Side-chain changes in a minibinder for an SRPBCC protein

The target is an SRPBCC domain-containing protein from Xanthocytophaga.

Target sequence: MTQATTVQKSILINAPTAKVWHAITDPAMIKQLFFGTTVESEWKVGGPIVYHGEWEGNSYIDKGTILQLEPEKRFQHTYWSSVSGTTDAPENYATITYEITQEGNQSRLAITQDNVISEKTGDGWQQLLENMKKILETNS

Starting minibinder sequence: MAAPAPSPRRLTLRRIVAVLRRIFSDPEEFREILRELLRRNGGDGDYSDDNLDLEIDVDELVAVLASFGFPMPVIRLILHLIRQQ

Backbone model:
């Protein structure tokens, strides 16, 4: 078994922290930015969060527990996906952390994922951040 | 009877490779992903230009990416980019 690692990527977005916060917490924004993904949560620390999507007759479910929820600053949840090939057991969960900091007139959005098998996951996150930046800056 | 044509469900290796090259700066960074796709589809190992017309079911691509630890948001991005081609 290879040792798990942690990946962090960030991007500077020309948008207020409130807009970046909505991009990761508002259901309509999530559906737009995460390619049709719907979210189900009561948005409570310690409570569940479930992301659901369909792809041509198949459904994918990501789920976890909210660990931190600080408006416009930090959103952290555990993460397990139904397509992971692992059992739904605590040792197979990762932790995903979104952090927003104001840098002048812009906002920095950072994403951290632990329990990563391959560092190549970071390149995927970087591309997702670039896509989010493009959409958030175009819609302003 | 005409065969169904659910075009997003059948992806050529050519289209998959094109997207992976956009995301990863070095082909070695996704070599293992391609090797696993080939292995599951009867291939004998490393990616080559001779395999570019091989068709991969989208669910298999998702499963392979997930087995390498990619989270679903990243996997959905990859599928989105493939569809744009």
């Amino acid at each position: 078994m290879t040792q798990a690692t942690t990946v962090q990527k960030s991007i500077l977005i020309n948008a207020p922290t409130a807009k970046v916060w909505h991009a990761i917490t508002d259901p309509a924004m999530i559906k737009q930015l995460f390619f049709g993904t719907t979210v189900e949560s009561e948005w409570k620390v310690g409570g569940p969060i479930v992301y659901h999507g369909e792809w041509e007759g198949n459904s994918y479910i990501d789920k976890g527990t909210i660990l931190q929820l600080e408006p416009e600053k930090r959103f952290q949840h555990t993460y397990w996906s139904s397509v992971s090939g692992t059992t739904d057991a605590p040792e197979n969960y990762a932790t995903i952390t979104y952090e927003i900091t104001q840098e002048g007139n812009q906002s920095r959005l950072a994403i951290t994922q632990d329990n990563v098998i391959s560092e190549k996951t970071g390149d995927g996150w970087q591309q997702l951040l670039e896509n989010m930046k493009k959409i958030l800056e175009t819609n302003s | 009877m005409a065969a169904p044509a659910p075009s997003p469900r059948r992806l050529t290796l050519r289209r998959i490779v094109a997207v992976l090259r956009r995301i990863f700066s070095d082909p070695e960074e996704f070599r293992e992903i391609l090797r696993e796709l080939l292995r599951r589809n009867g291939g004998d190992g490393d990616y080559s230009d001779d395999n570019l017309d091989l068709e991969i079911d989208v669910d298999e691509l998702v499963a392979v990416l997930a087995s390498f630890g990619f989270p679903m948001p990243v996997i959905r991005l990859i599928l989105h980019l493939i569809r744009q081609q």

Nothing here is measured in a lab: the structures and the outcomes are all computed predictions.

In the starting binder, our first reference, loop residue Phe24 rests on target Lys120 and Asp123, and loop residue Phe70 on target Lys120 and Thr121. Do F24Q and F70Y together reduce the binder's affinity? Yes, they are predicted to reduce it, so the reference stays. Gln24 only grazes Asp123, and Tyr70 keeps just Thr121. Both let go of Lys120, whose long carbon chain probably suits a nonpolar partner, though neither change can be blamed alone.

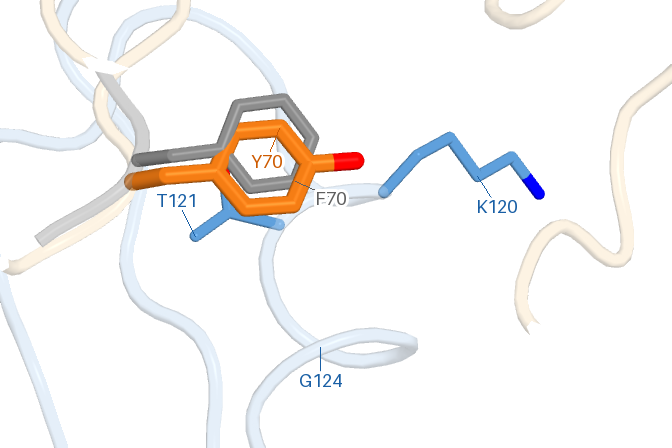
F70Y with target Lys120, Thr121 and Gly124, showing the old side chain in gray, the new one in orange and target residues in blue. Here and below, any dashes link polar atoms that lie close in one sampled model; only those that persist from model to model count as bonds in the text.

Binder Glu29, in helix 2, touches target Lys120 and lies near the similarly negative Asp123. Would the E29S candidate outcompete the reference? Plausibly not; they look evenly matched in the prediction, and Glu29 stays. Serine keeps the lysine contact and removes the like-charge pairing, so that repulsion seems to cost little.

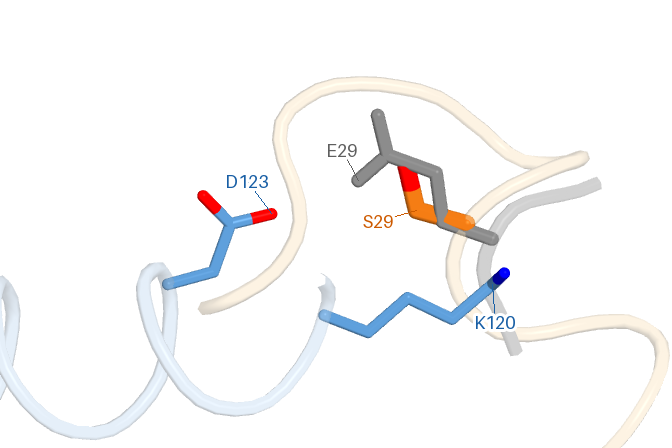
E29S beside target Lys120 and Asp123.

Pro8, in a binder loop, just brushes target Glu56. Suppose P8W were present: would this be a poorer binder? No, it is predicted to be about as good, and the change is set aside. Trp8 lies against Glu56, and binder Asp59 gains a hydrogen bond to target Trp55, but the added contact brings no evident benefit.

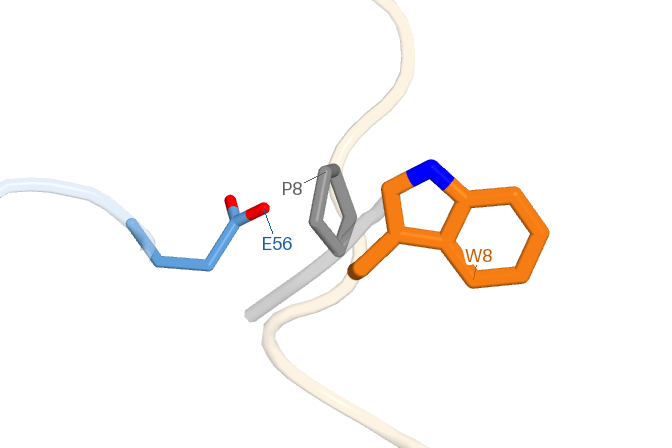
P8W beside target Glu56.

Next in that loop, Arg9 hydrogen-bonds to the backbone of target Glu56. Does R9Y make the binder stickier? No, it is modelled as about equally sticky, so Arg9 remains. Tyrosine leans on Glu56 instead, perhaps trading the bond for packing of similar worth.

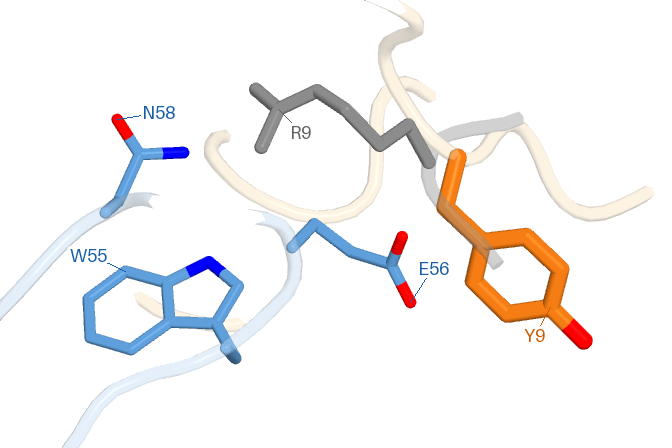
R9Y with target Trp55, Glu56 and Asn58.

Val58, in binder helix 3, sits against target Trp55. Does V58M reduce affinity? No, predicted affinity seems steady, and the reference stands. The longer methionine also reaches target Glu56, while binder Asp59 and the Gly69 backbone gain hydrogen bonds to target Trp55 and Gln113, respectively. The contacts do not explain why this fails to help.

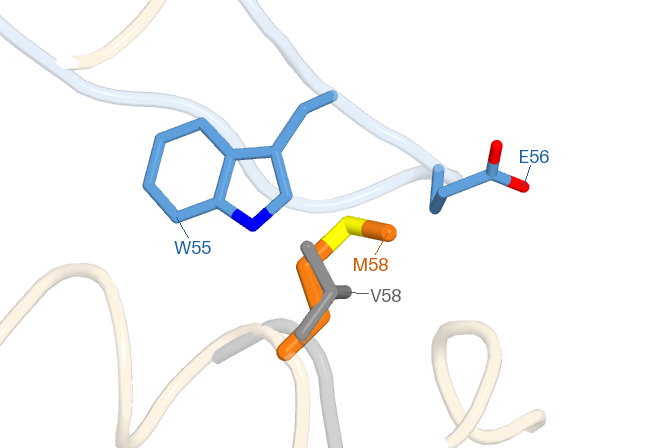
V58M with target Trp55 and Glu56.

Back at binder Glu29, against target Lys120 and near Asp123, does E29P reduce affinity? No, it leaves computed affinity about as it is, and is not kept. Like serine, proline touches Lys120 and sheds the charge, again suggesting that neutralizing this position achieves little.

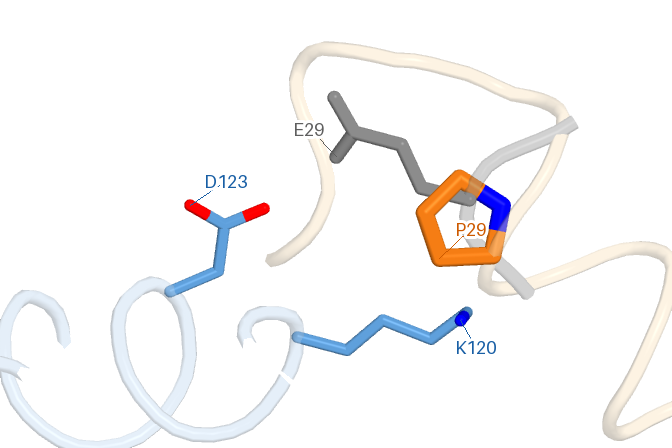
E29P beside target Lys120 and Asp123.

Neither Ser25, in a binder loop, nor Leu81, in helix 4, makes lasting contact with the target. Would a candidate with S25P and L81M outcompete the reference? Yes, the prediction suggests it would, and it becomes the reference. Pro25 grazes target Asp123, Met81 settles against target Gln127, and binder Asp59 gains a hydrogen bond to target Trp55. Proline may stiffen the loop while flexible methionine extends the interface, but their contributions cannot be separated.

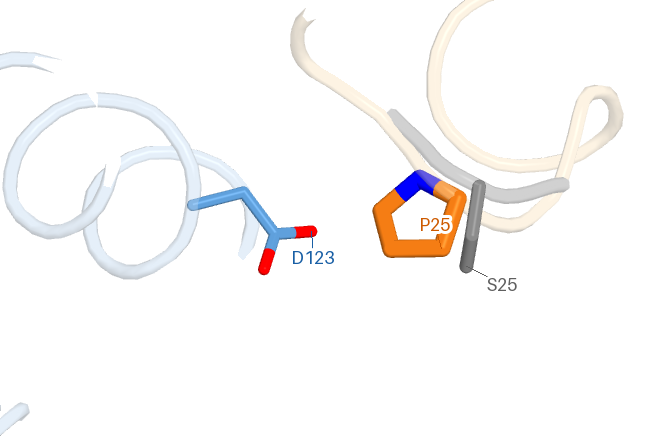
S25P beside target Asp123.

Asp59, in binder helix 3, now hydrogen-bonds to target Trp55 and Asn58. Suppose D59N were present: would binding be poorer? No, it is expected to be about as good, and Asp59 stays. Asparagine keeps both bonds, so the charge seems dispensable, although binder Arg9 loses its bond to the target Glu56 backbone.

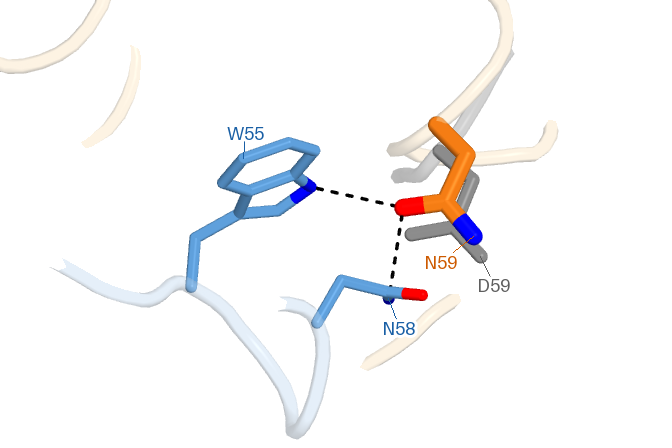
D59N with target Trp55 and Asn58.

Arg76, in binder helix 4, hydrogen-bonds to the backbones of target Phe35 and Glu54 and lies against Phe35 and Tyr60. Does R76K make the binder stickier? Yes, it is predicted to be stickier, and the change joins the reference. Lysine keeps all those contacts and adds a hydrogen bond to Tyr60. Its compact charged tip may fit among these oxygen atoms better than arginine's broad one.

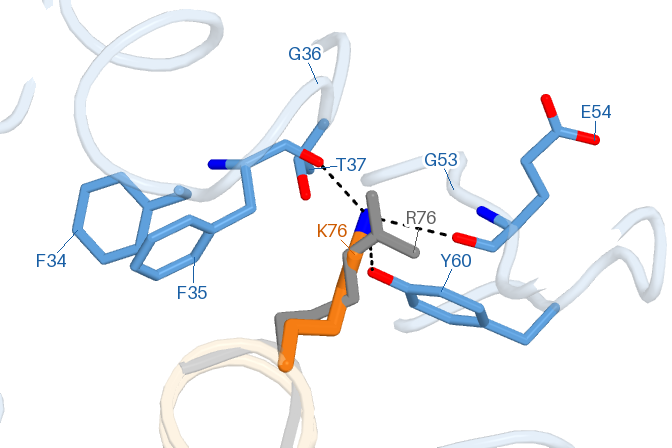
R76K among target Phe34, Phe35, Thr37, Glu54 and Tyr60.

Phe68, in binder helix 3, skims target Ile117, Ser118 and Thr121. Does F68Y reduce affinity? No, modelled affinity seems steady, so Phe68 remains. Tyrosine rests on target Ser118 and Lys120, and binder Lys76 gains a hydrogen bond to target Thr37. Binder Pro73 comes away from target Trp125, however, possibly offsetting the gains.

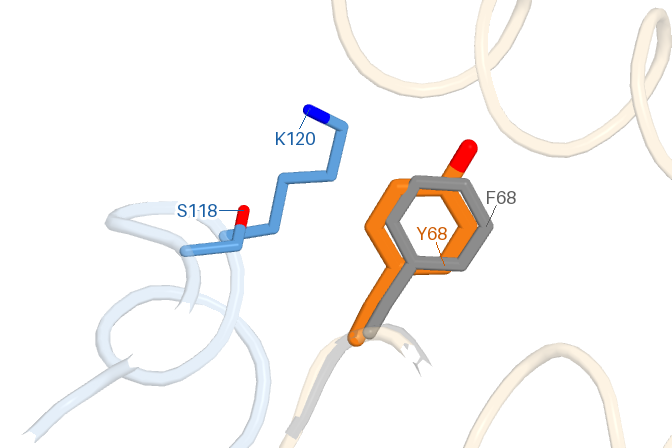
F68Y with target Ser118 and Lys120.

Ile23, in binder helix 1, lies against target Asp123 and Gln127, while binder Phe68 still has only its glancing contacts. Do I23V and F68N reduce affinity? No, they leave predicted affinity much as it is, and neither is kept. Val23 holds only Gln127, Asn68 meets target Lys120, and binder Pro73 loses target Trp125. Binder Pro25 now rests on Asp123, perhaps covering for the shorter valine.

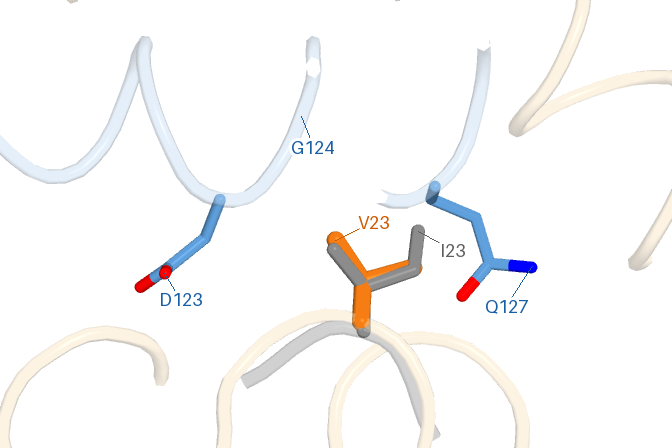
I23V with target Asp123, Gly124 and Gln127.

Binder Ile33, in helix 2, touches target Lys120. Binder Met72, in helix 4, nestles among target Trp55, Tyr60, Asp62 and Val83, with a backbone hydrogen bond to Tyr79. Would a candidate with I33N and M72L outcompete the reference? No, it is predicted to lose by a wide margin and is dropped. Asn33 has no lasting target contact, and Leu72 touches target Gly53 and Asp62, its backbone bond moving to Asp62. Target Lys120 also switches its salt bridge from binder Glu32 to Glu29. Losing methionine's reach to the aromatic rings is a plausible cause, but I33N may share the blame.

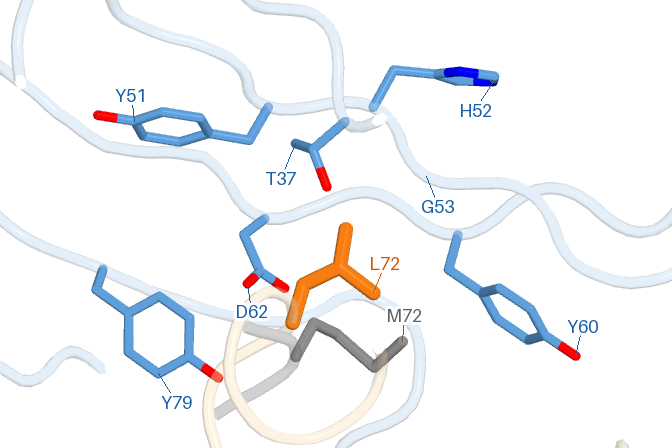
M72L among target Gly53, Tyr60, Asp62 and Tyr79.

Suppose I23Y replaced the binder isoleucine resting on target Asp123 and Gln127. Would this be a poorer binder? Yes, a far poorer one by prediction, so Ile23 stays. Tyr23 gives up that packing for a backbone hydrogen bond to Gln127, and binder Phe24 and Glu32 lose their packing and salt bridge, respectively, with target Lys120. The bulky ring probably displaces this part of the binder, and new backbone hydrogen bonds from binder Phe68 and Gly69 do not make up for it.

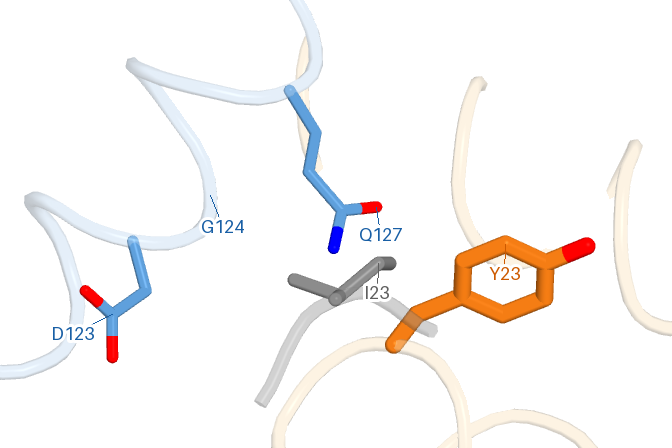
I23Y with target Asp123, Gly124 and Gln127.

Leu77, in binder helix 4, sits among target Phe35, Gln127, Leu128 and Asn131. Does L77H make the binder stickier? No, it is modelled as less sticky, and the reference stands. Histidine has the same neighbors, but binder Pro73 loses target Trp125 and binder Met81 loses target Gln127. A flat, polar ring likely suits the greasy Phe35 and Leu128 less well than leucine does.

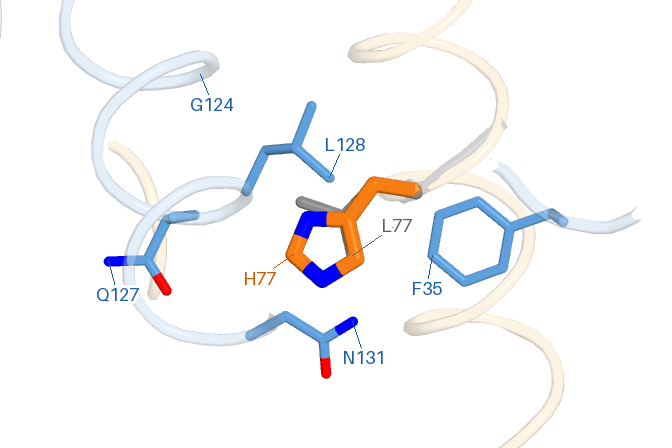
L77H among target Phe35, Gln127, Leu128 and Asn131.

Returning to binder Ile23, against target Asp123 and Gln127, does I23T reduce affinity? Yes, predicted affinity seems to decrease, and the change is dropped. Threonine keeps only Gln127, and among gains and losses elsewhere, binder Val58 and Pro73 leave target Trp55 and Trp125. Similarly sized valine is tolerated alongside F68N, so threonine's polarity may matter more than its size.

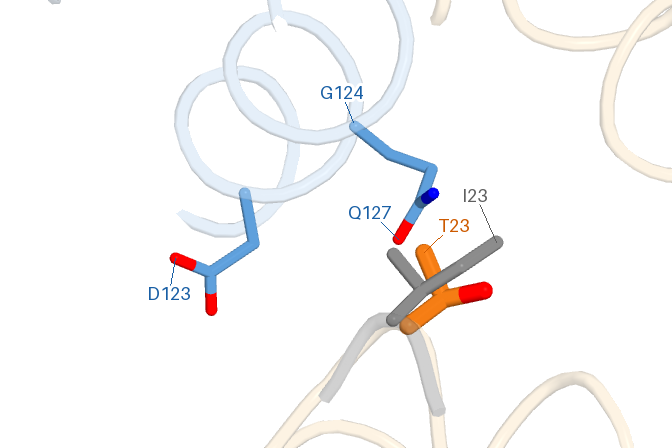
I23T with target Asp123, Gly124 and Gln127.

In the current reference, binder Glu29 simply lies near the like charge of target Asp123. Does E29D reduce affinity? No, it raises the predicted affinity, and this candidate becomes the reference. Asp29 is still near Asp123, but it touches target Lys120 and forms a salt bridge with it. Since serine and proline make little difference here, the benefit probably comes from the shorter side chain placing its charge better.

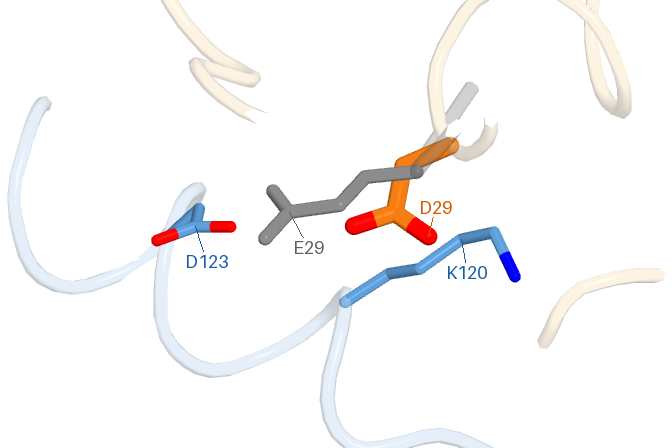
E29D beside target Lys120 and Asp123.

In binder helix 3, Asp59 hydrogen-bonds to target Trp55 and Asn58, and Val62 touches that same tryptophan. Would a candidate with D59S and V62W outcompete the reference? No, the prediction suggests it would lose, so neither change is kept. Ser59 merely brushes target Asn58 and Tyr60, while Trp62 lies on Trp55 and Tyr60, and binder Met72 shifts off Trp55 toward target Thr37 and Tyr51. The lost hydrogen bonds, crowding by the new ring, or both could be responsible.

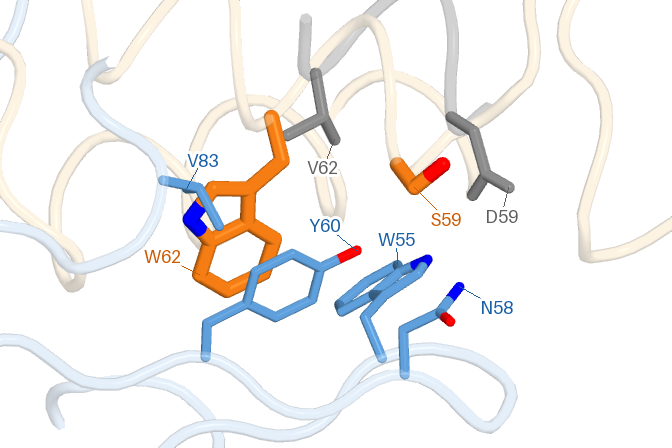
V62W and D59S with target Trp55, Asn58, Tyr60 and Val83.

The binder's Glu55, in strand 2, has no lasting contact with the target. Suppose E55K were present: would this be a poorer binder? No, it is predicted to be about as good, and Glu55 stays. Lysine does not engage the target either, which is probably why reversing the charge matters so little.

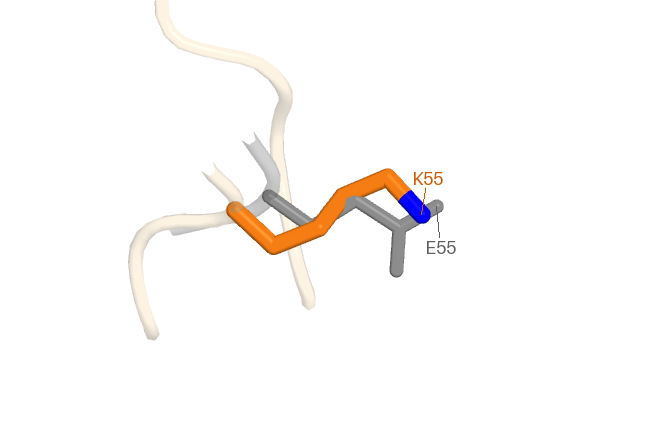
E55K, with no target residue close enough to be drawn.

The best design carries S25P, E29D, R76K and L81M. It is predicted to bind far better than the starting design, and its interface is modelled with confidence.

Final sequence: MAAPAPSPRRLTLRRIVAVLRRIFPDPEDFREILRELLRRNGGDGDYSDDNLDLEIDVDELVAVLASFGFPMPVIKLILHMIRQQ

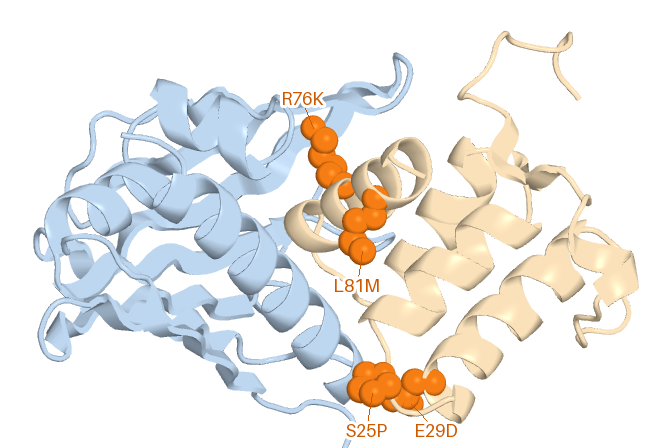
The final complex, with the target in pale blue, the binder in pale orange and the side chains changed from the start as orange spheres.

For this target, the predictions favor a largely nonpolar helix 4 laid against its aromatic residues. Binder Met72 reaches target Trp55 and Tyr60, binder Pro73, Val74 and the adjoining Pro71 gather at target Trp125, and binder Leu77 covers target Phe35 and Leu128. Among them, binder position 76 does better with lysine than arginine, hydrogen-bonding to the target's backbone and Tyr60.

Around that core, they favor a medium-sized nonpolar side chain at binder position 23 and a hydrogen-bonding aspartate or asparagine at 59. Pro25 and Met81 are favored as a pair. Target Lys120 appears to want both nonpolar contact, from binder Phe24 and Phe70, and negative charge, from binder Asp29 and Glu32.

The predictions argue against a bulky or polar residue at binder position 23, histidine at 77, and the pairs F24Q with F70Y, I33N with M72L, and D59S with V62W. Binder positions 8, 9, 55, 58 and 68 tolerate the changes tried, but none of these improves predicted binding, even when it adds contact.